User: The target is a nuclease A inhibitor family protein from Cyanophyceae: MINQVTENLKQTSHDLLMMSESEYPFEVVCWKDQAQEPLTNEKLLQLTSHPLETPIELVDLDYFFRNSAEEKEWHNEIQKQDVQKFQTMLKTLKHNLTDIQVYRLGTINIDVYIIGKTASGDLAGISTKVVET
The starting binder is a 118-residue nanobody: QVQLQESGGGLVQAGGSLRLSCAASGSTSKIYYTGWYRQAPGKEREFVAAIDRRGRTNYADSVKGRFTISRDNAKNTVYLQMNSLKPEDTAVYYCAVVLYDDYDFKYWGQGTQVTVSS

Folding the sequences together gives this model.
């Protein structure tokens, strides 16, 4: 059977790029049965294969997407369509997941994990990359 | 901080062509969106054309089919090729950018005059 949470996340994220000094797509993440204990920094770094010394920054979900998911008066039709897609992705994340947190791993070349809990006890969400010099 | 310099304006006869350039310097890796706007005396500034980081373009209806926006990432320069110019195209042309992390139009060039004579 198809995992409905991961399918919903893929459907709403697959044609979006996260803007930074680069533009990376989103990938769906699912870590089965990992929501039974709190997601510690050490566990996150292990699950994502990052060194234990990797800096981690926690960011609010709405703040992380503040520039992608809000229409501006200067937006044309292309930007308005992008905003609508990001808004749909955000609603899908919030509908399918609880306790959503954005984790930014590293500096300059930052791996971003947007992770919450499913009703079935998994950690799931999406990941992307940003470049910030 | 980003600095923008327009060039390529001038006087041209109706039906002629001009190519405007917008050269960017400074934190150019942050540029997400580049637009061309124009302002004729006594009128409000109006949108002309834009190109985003992925190369997607958009044009005002009044210039579709006559103007083409393009980008040279190696030179950090955006071009506006203006063909079939009309006296109504007479204006000061400005380029402006939006940065991904300062997501509004705060960075504008000084403008270049385009005058189309009949």
């Amino acid at each position: 059977m198809i995992n409905q949470v991961t399918e919903n996340l893929k459907q709403t994220s697959h044609d979006l790029l996260m803007m930074s000094e680069s533009e990376y797509p989103f990938e769906v993440v699912c870590w089965k049965d990992q929501a039974q204990e709190p997601l510690t920094n050490e566990k996150l770094l292990q699950l994502t294969s990052h060194p234990l010394e990797t800096p981690i920054e926690l960011v609010d979900l709405d703040y992380f997407f503040r520039n992608s998911a809000e229409e501006k008066e200067w937006h044309n039709e292309i930007q308005k369509q992008d905003v609508q897609k990001f808004q749909t992705m955000l609603k899908t994340l919030k509908h399918n997941l609880t306790d959503i947190q954005v984790y930014r791993l590293g500096t300059i070349n930052i791996d971003v994990y947007i992770i919450g809990k499913t009703a079935s006890g998994d950690l799931a969400g999406i990941s992307t990359k940003v470049v910030e010099t | 901080q980003v600095q923008l310099q327009e060039s390529g304006g001038g006087l041209v006869q109706a039906g002629g062509s001009l190519r405007l350039s917008c050269a960017a310097s400074g934190s150019t890796s942050k540029i997400y969106y580049t637009g061309w706007y124009r302002q004729a005396p006594g009128k409000e500034r109006e949108f002309v054309a834009a190109i985003d980081r992925r190369g997607r373009t958009n044009y005002a209806d009044s210039v579709k089919g006559r103007f083409t926006i393009s980008r040279d990432n190696a030179k950090n320069t955006v071009y506006l090729q203006m063909n079939s110019l009309k006296p109504e195209d007479t204006a000061v042309y400005y380029c402006a950018v939006v940065l991904y992390d300062d997501y509004d139009f705060k960075y504008w060039g000084q403008g270049t005059q385009v005058t189309v004579s009949s």
Where does it sit?

Expert: It covers the target loop from Met19 to Glu23 and a stretch including Asn67, Lys72, Trp74 and Ile78. Numbering is sequential along each chain and follows no antibody scheme. All structures and changes in binding here are predictions, not measurements. Each round edits the best design so far, called the template.

User: What happens with binder Asp101 to Asn?

Expert: Asp101, in CDR3, only grazes target Asn67. The predicted effect is negative, so the template stays. Asn101 makes a backbone hydrogen bond to target Arg66, but binder Arg53 and Arg54 lose their packing against target Glu23 and Leu17. Those losses may outweigh the gains.

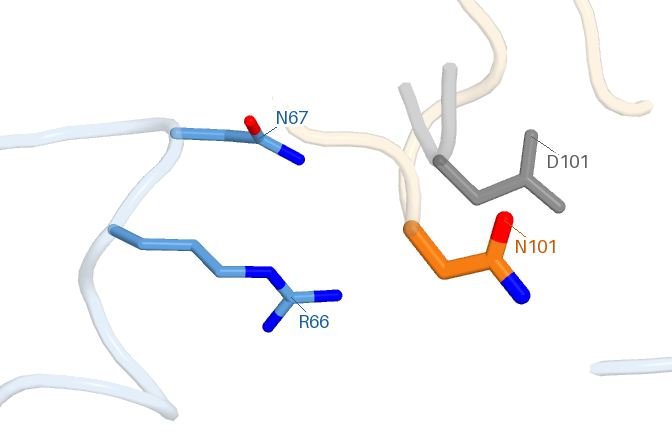
Binder Asp101 to Asn, with the old side chain gray, the new one orange, and target Arg66 and Asn67 blue. In every panel, a dashed line is a polar contact in that particular model; some don't hold up in repeat predictions, and the text doesn't count them.

User: And binder Val98 to Asp?

Expert: Val98, in CDR3, rests against target Trp74. The variant is predicted to bind far more weakly and is dropped. It cannot be placed reliably on the target, so its contacts are unknown. A likely cause is the cost of stripping water from a carboxylate beside the indole ring.

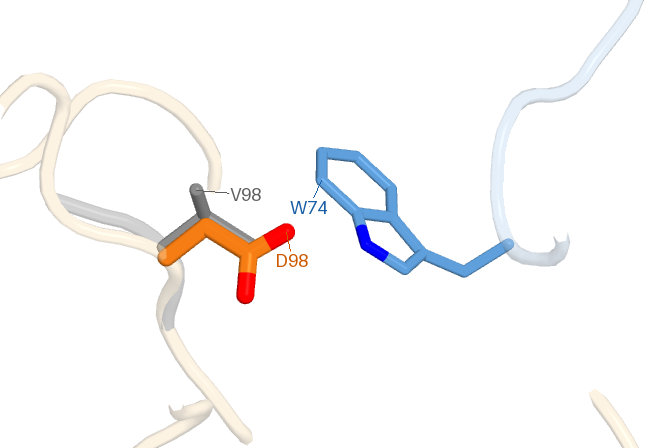
Binder Val98 to Asp, laid onto the earlier design's pose beside target Trp74.

User: What about binder Tyr103 to Gln?

Expert: This CDR3 tyrosine lies against target Met19, Asn67, Lys72 and Trp74 and hydrogen-bonds to His75. Predicted binding is essentially unchanged, and the template keeps Tyr. Gln103 leans on target Arg66, hydrogen-bonds to Glu70 and makes a backbone hydrogen bond to Lys72. These polar links may compensate for the missing ring.

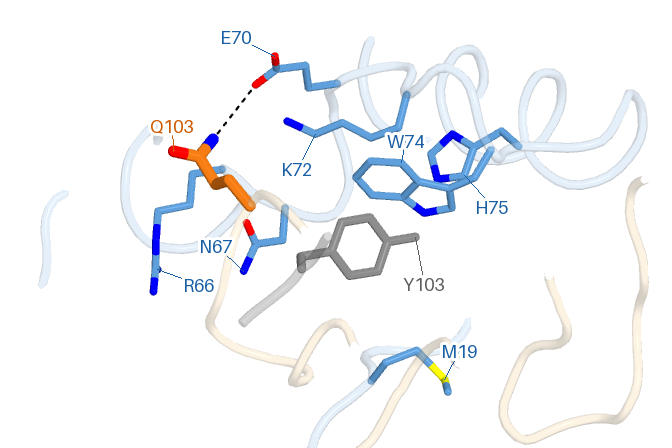
Binder Tyr103 to Gln among target Arg66, Glu70, Lys72, Trp74 and His75.

User: And binder Tyr103 to Phe?

Expert: This keeps the ring of the tyrosine that touches target Trp74 and bonds to His75, removing only its hydroxyl. The modelled interface deteriorates sharply, so Tyr stays. Phe103 contacts target Arg66, Asn67 and Lys72 but loses Met19, Trp74 and His75. Since Gln is tolerated without the His75 bond, the position seems to need a polar tip more than any particular partner.

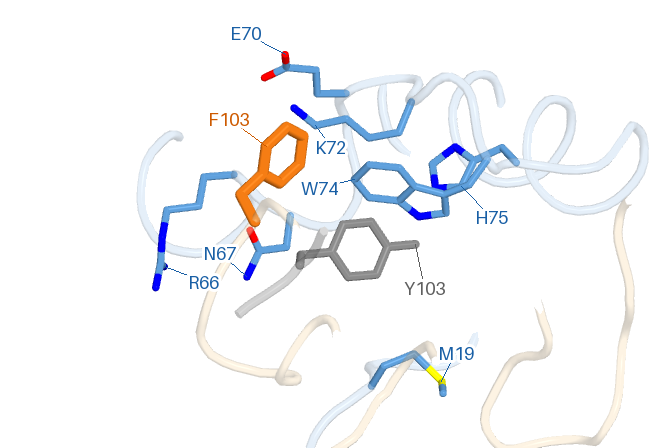
Binder Tyr103 to Phe among target Arg66, Asn67, Lys72, Trp74 and His75.

User: What does binder Lys106 to Met do?

Expert: Lys106, in CDR3, has no lasting contact with the target. The variant is predicted to bind more tightly and becomes the template. Met106 settles against target Trp74, which binder Tyr32 now also touches, while binder Tyr33 loses its links to target Asn76 and Gln79. A flexible, nonpolar side chain probably covers the indole better than a charged one.

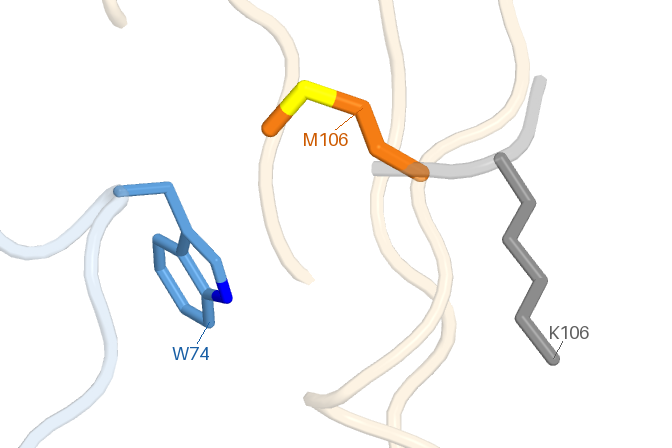
Binder Lys106 to Met beside target Trp74.

User: How does binder Arg53 to Ile fare?

Expert: Arg53, in CDR2, hydrogen-bonds to the backbone of target Ser20 and Glu21, lies along Glu21 and Glu23, and forms a salt bridge with Glu23. The predicted effect is strongly negative, and Arg remains. Ile53 touches only target Met19. It offers neither charge nor side-chain hydrogen bonds, which this acidic loop appears to favor.

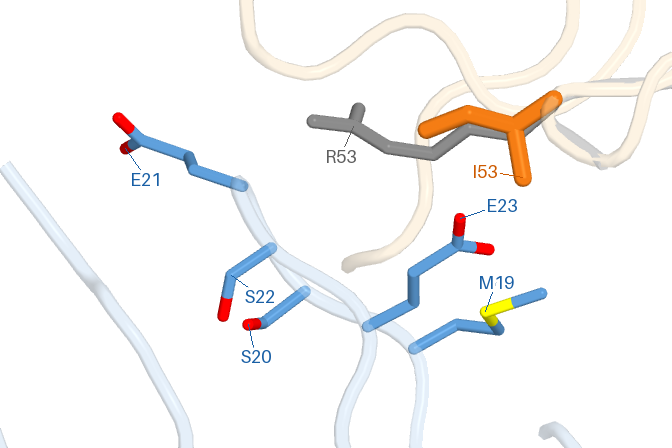
Binder Arg53 to Ile at the target loop from Met19 to Glu23.

User: What about binder Tyr32 to Met?

Expert: Tyr32, in CDR1, contacts target Met19 and Trp74. This variant is predicted to bind much more weakly and is set aside. Met32 retains only target Met19. Binder Arg53 also loses its packing against target Glu23, and binder Asp104 comes near the like charge of target Glu70. These wider shifts may contribute, though the contacts do not settle the cause.

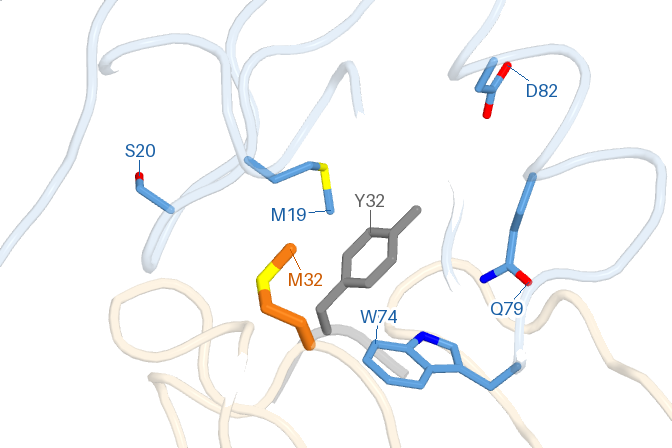
Binder Tyr32 to Met near target Met19, Trp74 and Gln79.

User: And binder Arg53 to Pro?

Expert: The arginine again starts out holding the backbone of target Ser20 and Glu21 and pairing with Glu23. The modelled interface deteriorates greatly, leaving the template as it is. Like Ile, Pro reaches only target Met19. It may also constrain CDR2, but the shared loss of polar contacts is the simpler explanation for both rounds.

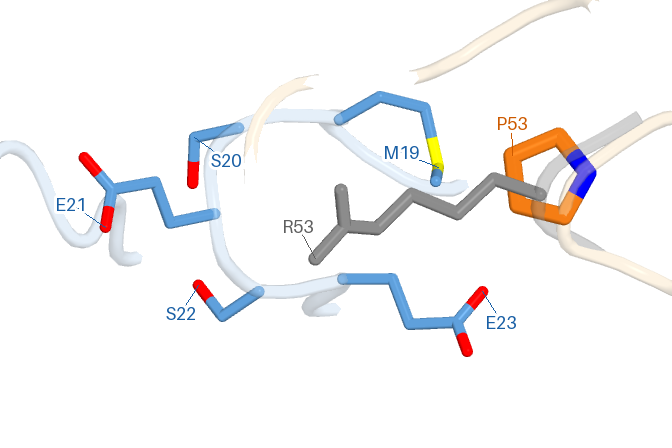
Binder Arg53 to Pro at the target loop from Met19 to Glu23.

User: What happens with binder Asp104 to Arg?

Expert: In the current template, this CDR3 aspartate forms a salt bridge with target Lys72. Reversing its charge has a large negative predicted effect, so Asp stays. Arg104 hardly meets the lysine, presumably because an attractive pair has become a repulsive one.

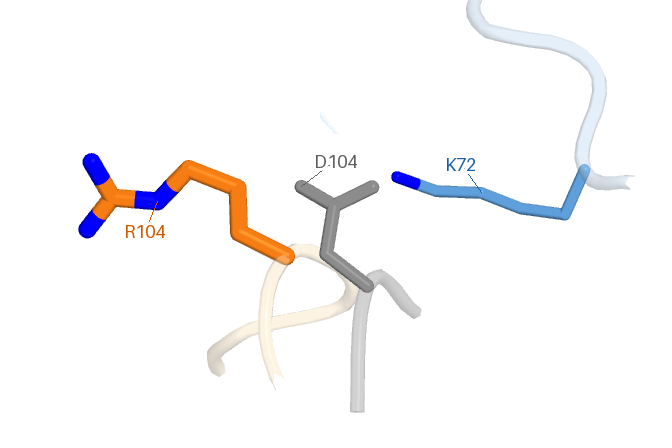
Binder Asp104 to Arg beside target Lys72.

User: How about binder Tyr33 to Ser?

Expert: Tyr33, in CDR1, sits against target Trp74. The modelled interface improves, and Ser33 joins Met106 in the template. Serine still touches the tryptophan. Binder Lys30 gains a hydrogen bond to the backbone of target Thr133, binder Tyr32 bonds to target Gln79 in place of binder Asp52, and the binder's framework Phe47 trades target Asn76 for Glu73. The smaller side chain may let its neighbors settle more favorably.

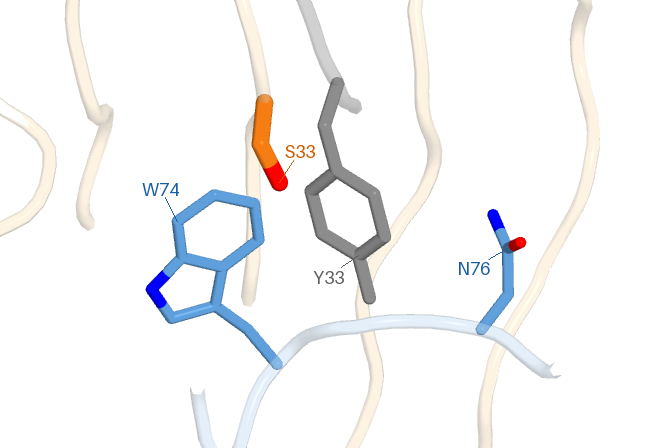
Binder Tyr33 to Ser near target Trp74 and Asn76.

User: And binder Asp102 to Tyr?

Expert: Asp102, in CDR3, just brushes target Asn67. The variant is predicted to bind far more weakly and is not kept. Tyr102 finds no stable partner. Binder Asp101 loses its backbone hydrogen bond to target Asn67, and binder Arg53 its salt bridge to target Glu23. Asp102 may therefore support the shape of CDR3 despite its marginal contact.

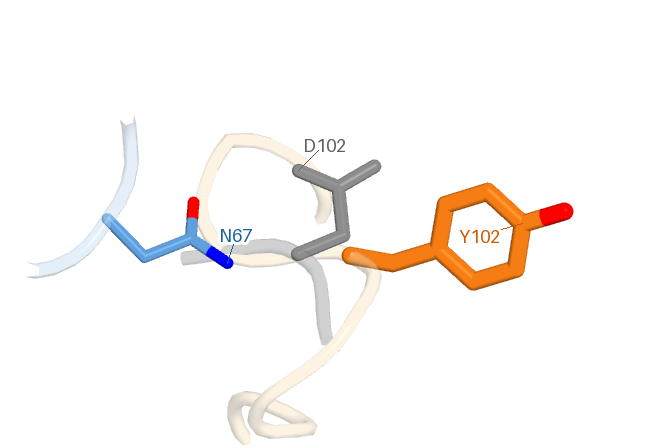
Binder Asp102 to Tyr near target Asn67.

User: What does binder Tyr32 to Val do?

Expert: Tyr32 now touches target Met19 and Trp74 and hydrogen-bonds to Gln79. The predicted effect is positive, and Val32 enters the template. It keeps only target Met19, which binder Arg53 now reaches too. Methionine at position 32 keeps that same contact yet fares badly, so valine's compact, branched shape may be what helps. However, the methionine round precedes Ser33, so the surroundings differ as well.

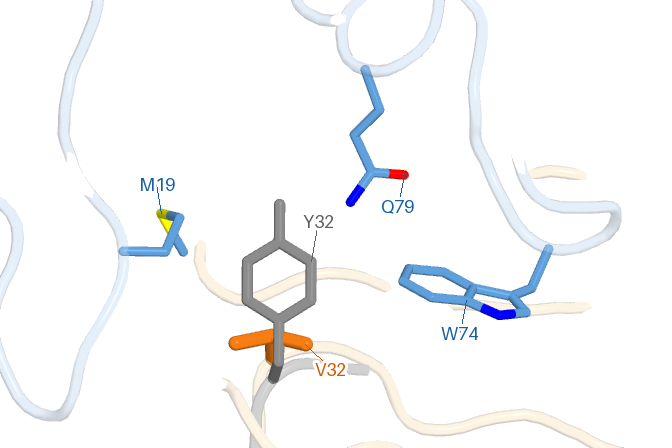
Binder Tyr32 to Val near target Met19, Trp74 and Gln79.

User: What about binder Asp102 to Glu?

Expert: Asp102 still only skims target Asn67, and Glu adds a carbon while keeping the charge. The modelled interface deteriorates, so Asp remains. Glu102 has no persistent target contact, and binder Asp101 loses its backbone hydrogen bond to target Arg66. Binder Lys30 and Asn58 also lose bonds to the target's backbone. Charge alone seems insufficient here, with length mattering too.

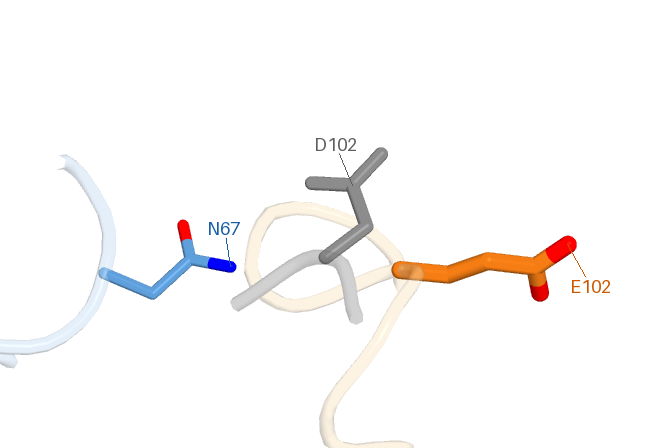
Binder Asp102 to Glu near target Asn67.

User: How does binder Arg56 to Ser fare?

Expert: Arg56, in CDR2, lies against target Ile78. With serine, the nanobody is predicted to bind more weakly, and the edit is dropped. Ser56 scarcely reaches target Asn76 and Ile78, and binder Arg54 loses a salt bridge with target Glu23. Serine is probably too small to cover the isoleucine.

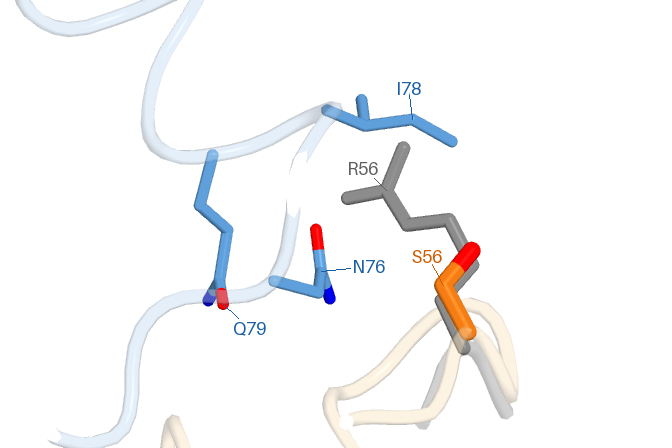
Binder Arg56 to Ser near target Asn76, Ile78 and Gln79.

User: And binder Arg56 to Leu?

Expert: The starting contact is again with target Ile78. The predicted effect is about neutral, and the template retains Arg. Leu56 preserves that packing, although binder Arg54 again loses its salt bridge. Because Ser and Leu share this loss, their difference suggests that nonpolar contact with Ile78 matters more here than charge.

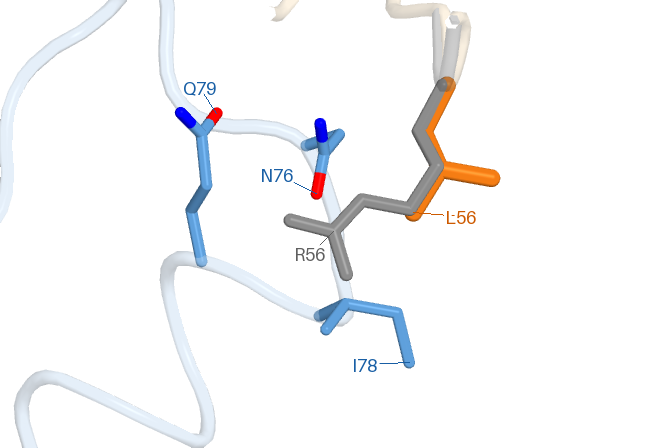
Binder Arg56 to Leu near target Asn76, Ile78 and Gln79.

User: What about binder Asp102 to Tyr with Val32 in place?

Expert: Asp102 has the same faint contact with target Asn67. The predicted effect is again strongly negative, and the edit is discarded. Tyr102 makes no lasting contact, while binder Asp101 loses its backbone hydrogen bonds to target Arg66 and Asn67. Every replacement tried at 102 disturbs this neighbor's bonding, which supports a role in shaping the loop.

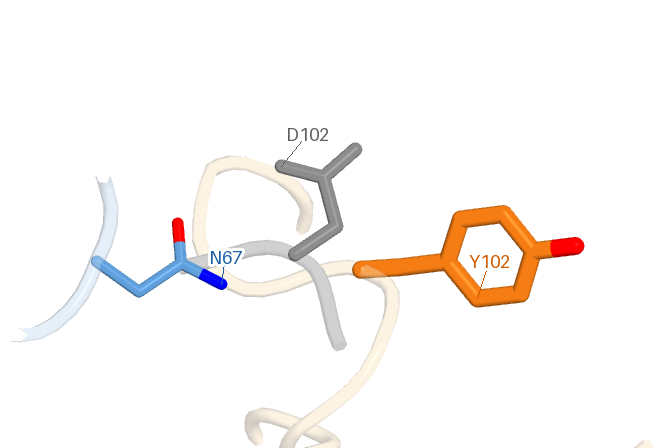
Binder Asp102 to Tyr in the Val32 template, near target Asn67.

User: Which design comes out best overall?

Expert: The nanobody carrying Lys106 to Met, Tyr33 to Ser and Tyr32 to Val is predicted to bind far more tightly than the start, and its interface is modelled with confidence.
Its sequence is: QVQLQESGGGLVQAGGSLRLSCAASGSTSKIVSTGWYRQAPGKEREFVAAIDRRGRTNYADSVKGRFTISRDNAKNTVYLQMNSLKPEDTAVYYCAVVLYDDYDFMYWGQGTQVTVSS

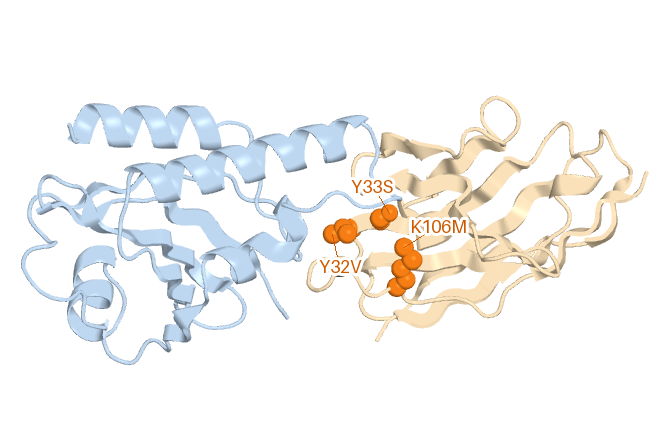
The final complex, with the target pale blue, the binder pale orange, and binder Val32, Ser33 and Met106 as orange spheres.

User: What does this target want from a binder?

Expert: Around target Trp74, the predictions favor nonpolar binder side chains, Val98 and Met106, together with a small Ser33. At the target loop from Met19 to Glu23, they favor a compact binder Val32 against the methionine and binder Arg53 for backbone bonding and charge pairing. Binder Tyr100 also lies along that loop, though no round tests it.

In the binder's CDR3, they favor Asp101 and Asp102 near target Arg66 and Asn67, a polar-tipped Tyr or Gln at 103, and Asp104 opposite target Lys72. Binder position 56 appears to need enough hydrocarbon to cover target Ile78, which Arg or Leu supplies.

The binder edits they disfavor are a carboxylate at 98, Ile or Pro at 53, Phe at 103, a positive charge at 104, Ser at 56 and, at least alongside Tyr33, Met at 32. They also argue against Asn at 101 and larger residues at 102, even though Asp102 itself hardly meets the target.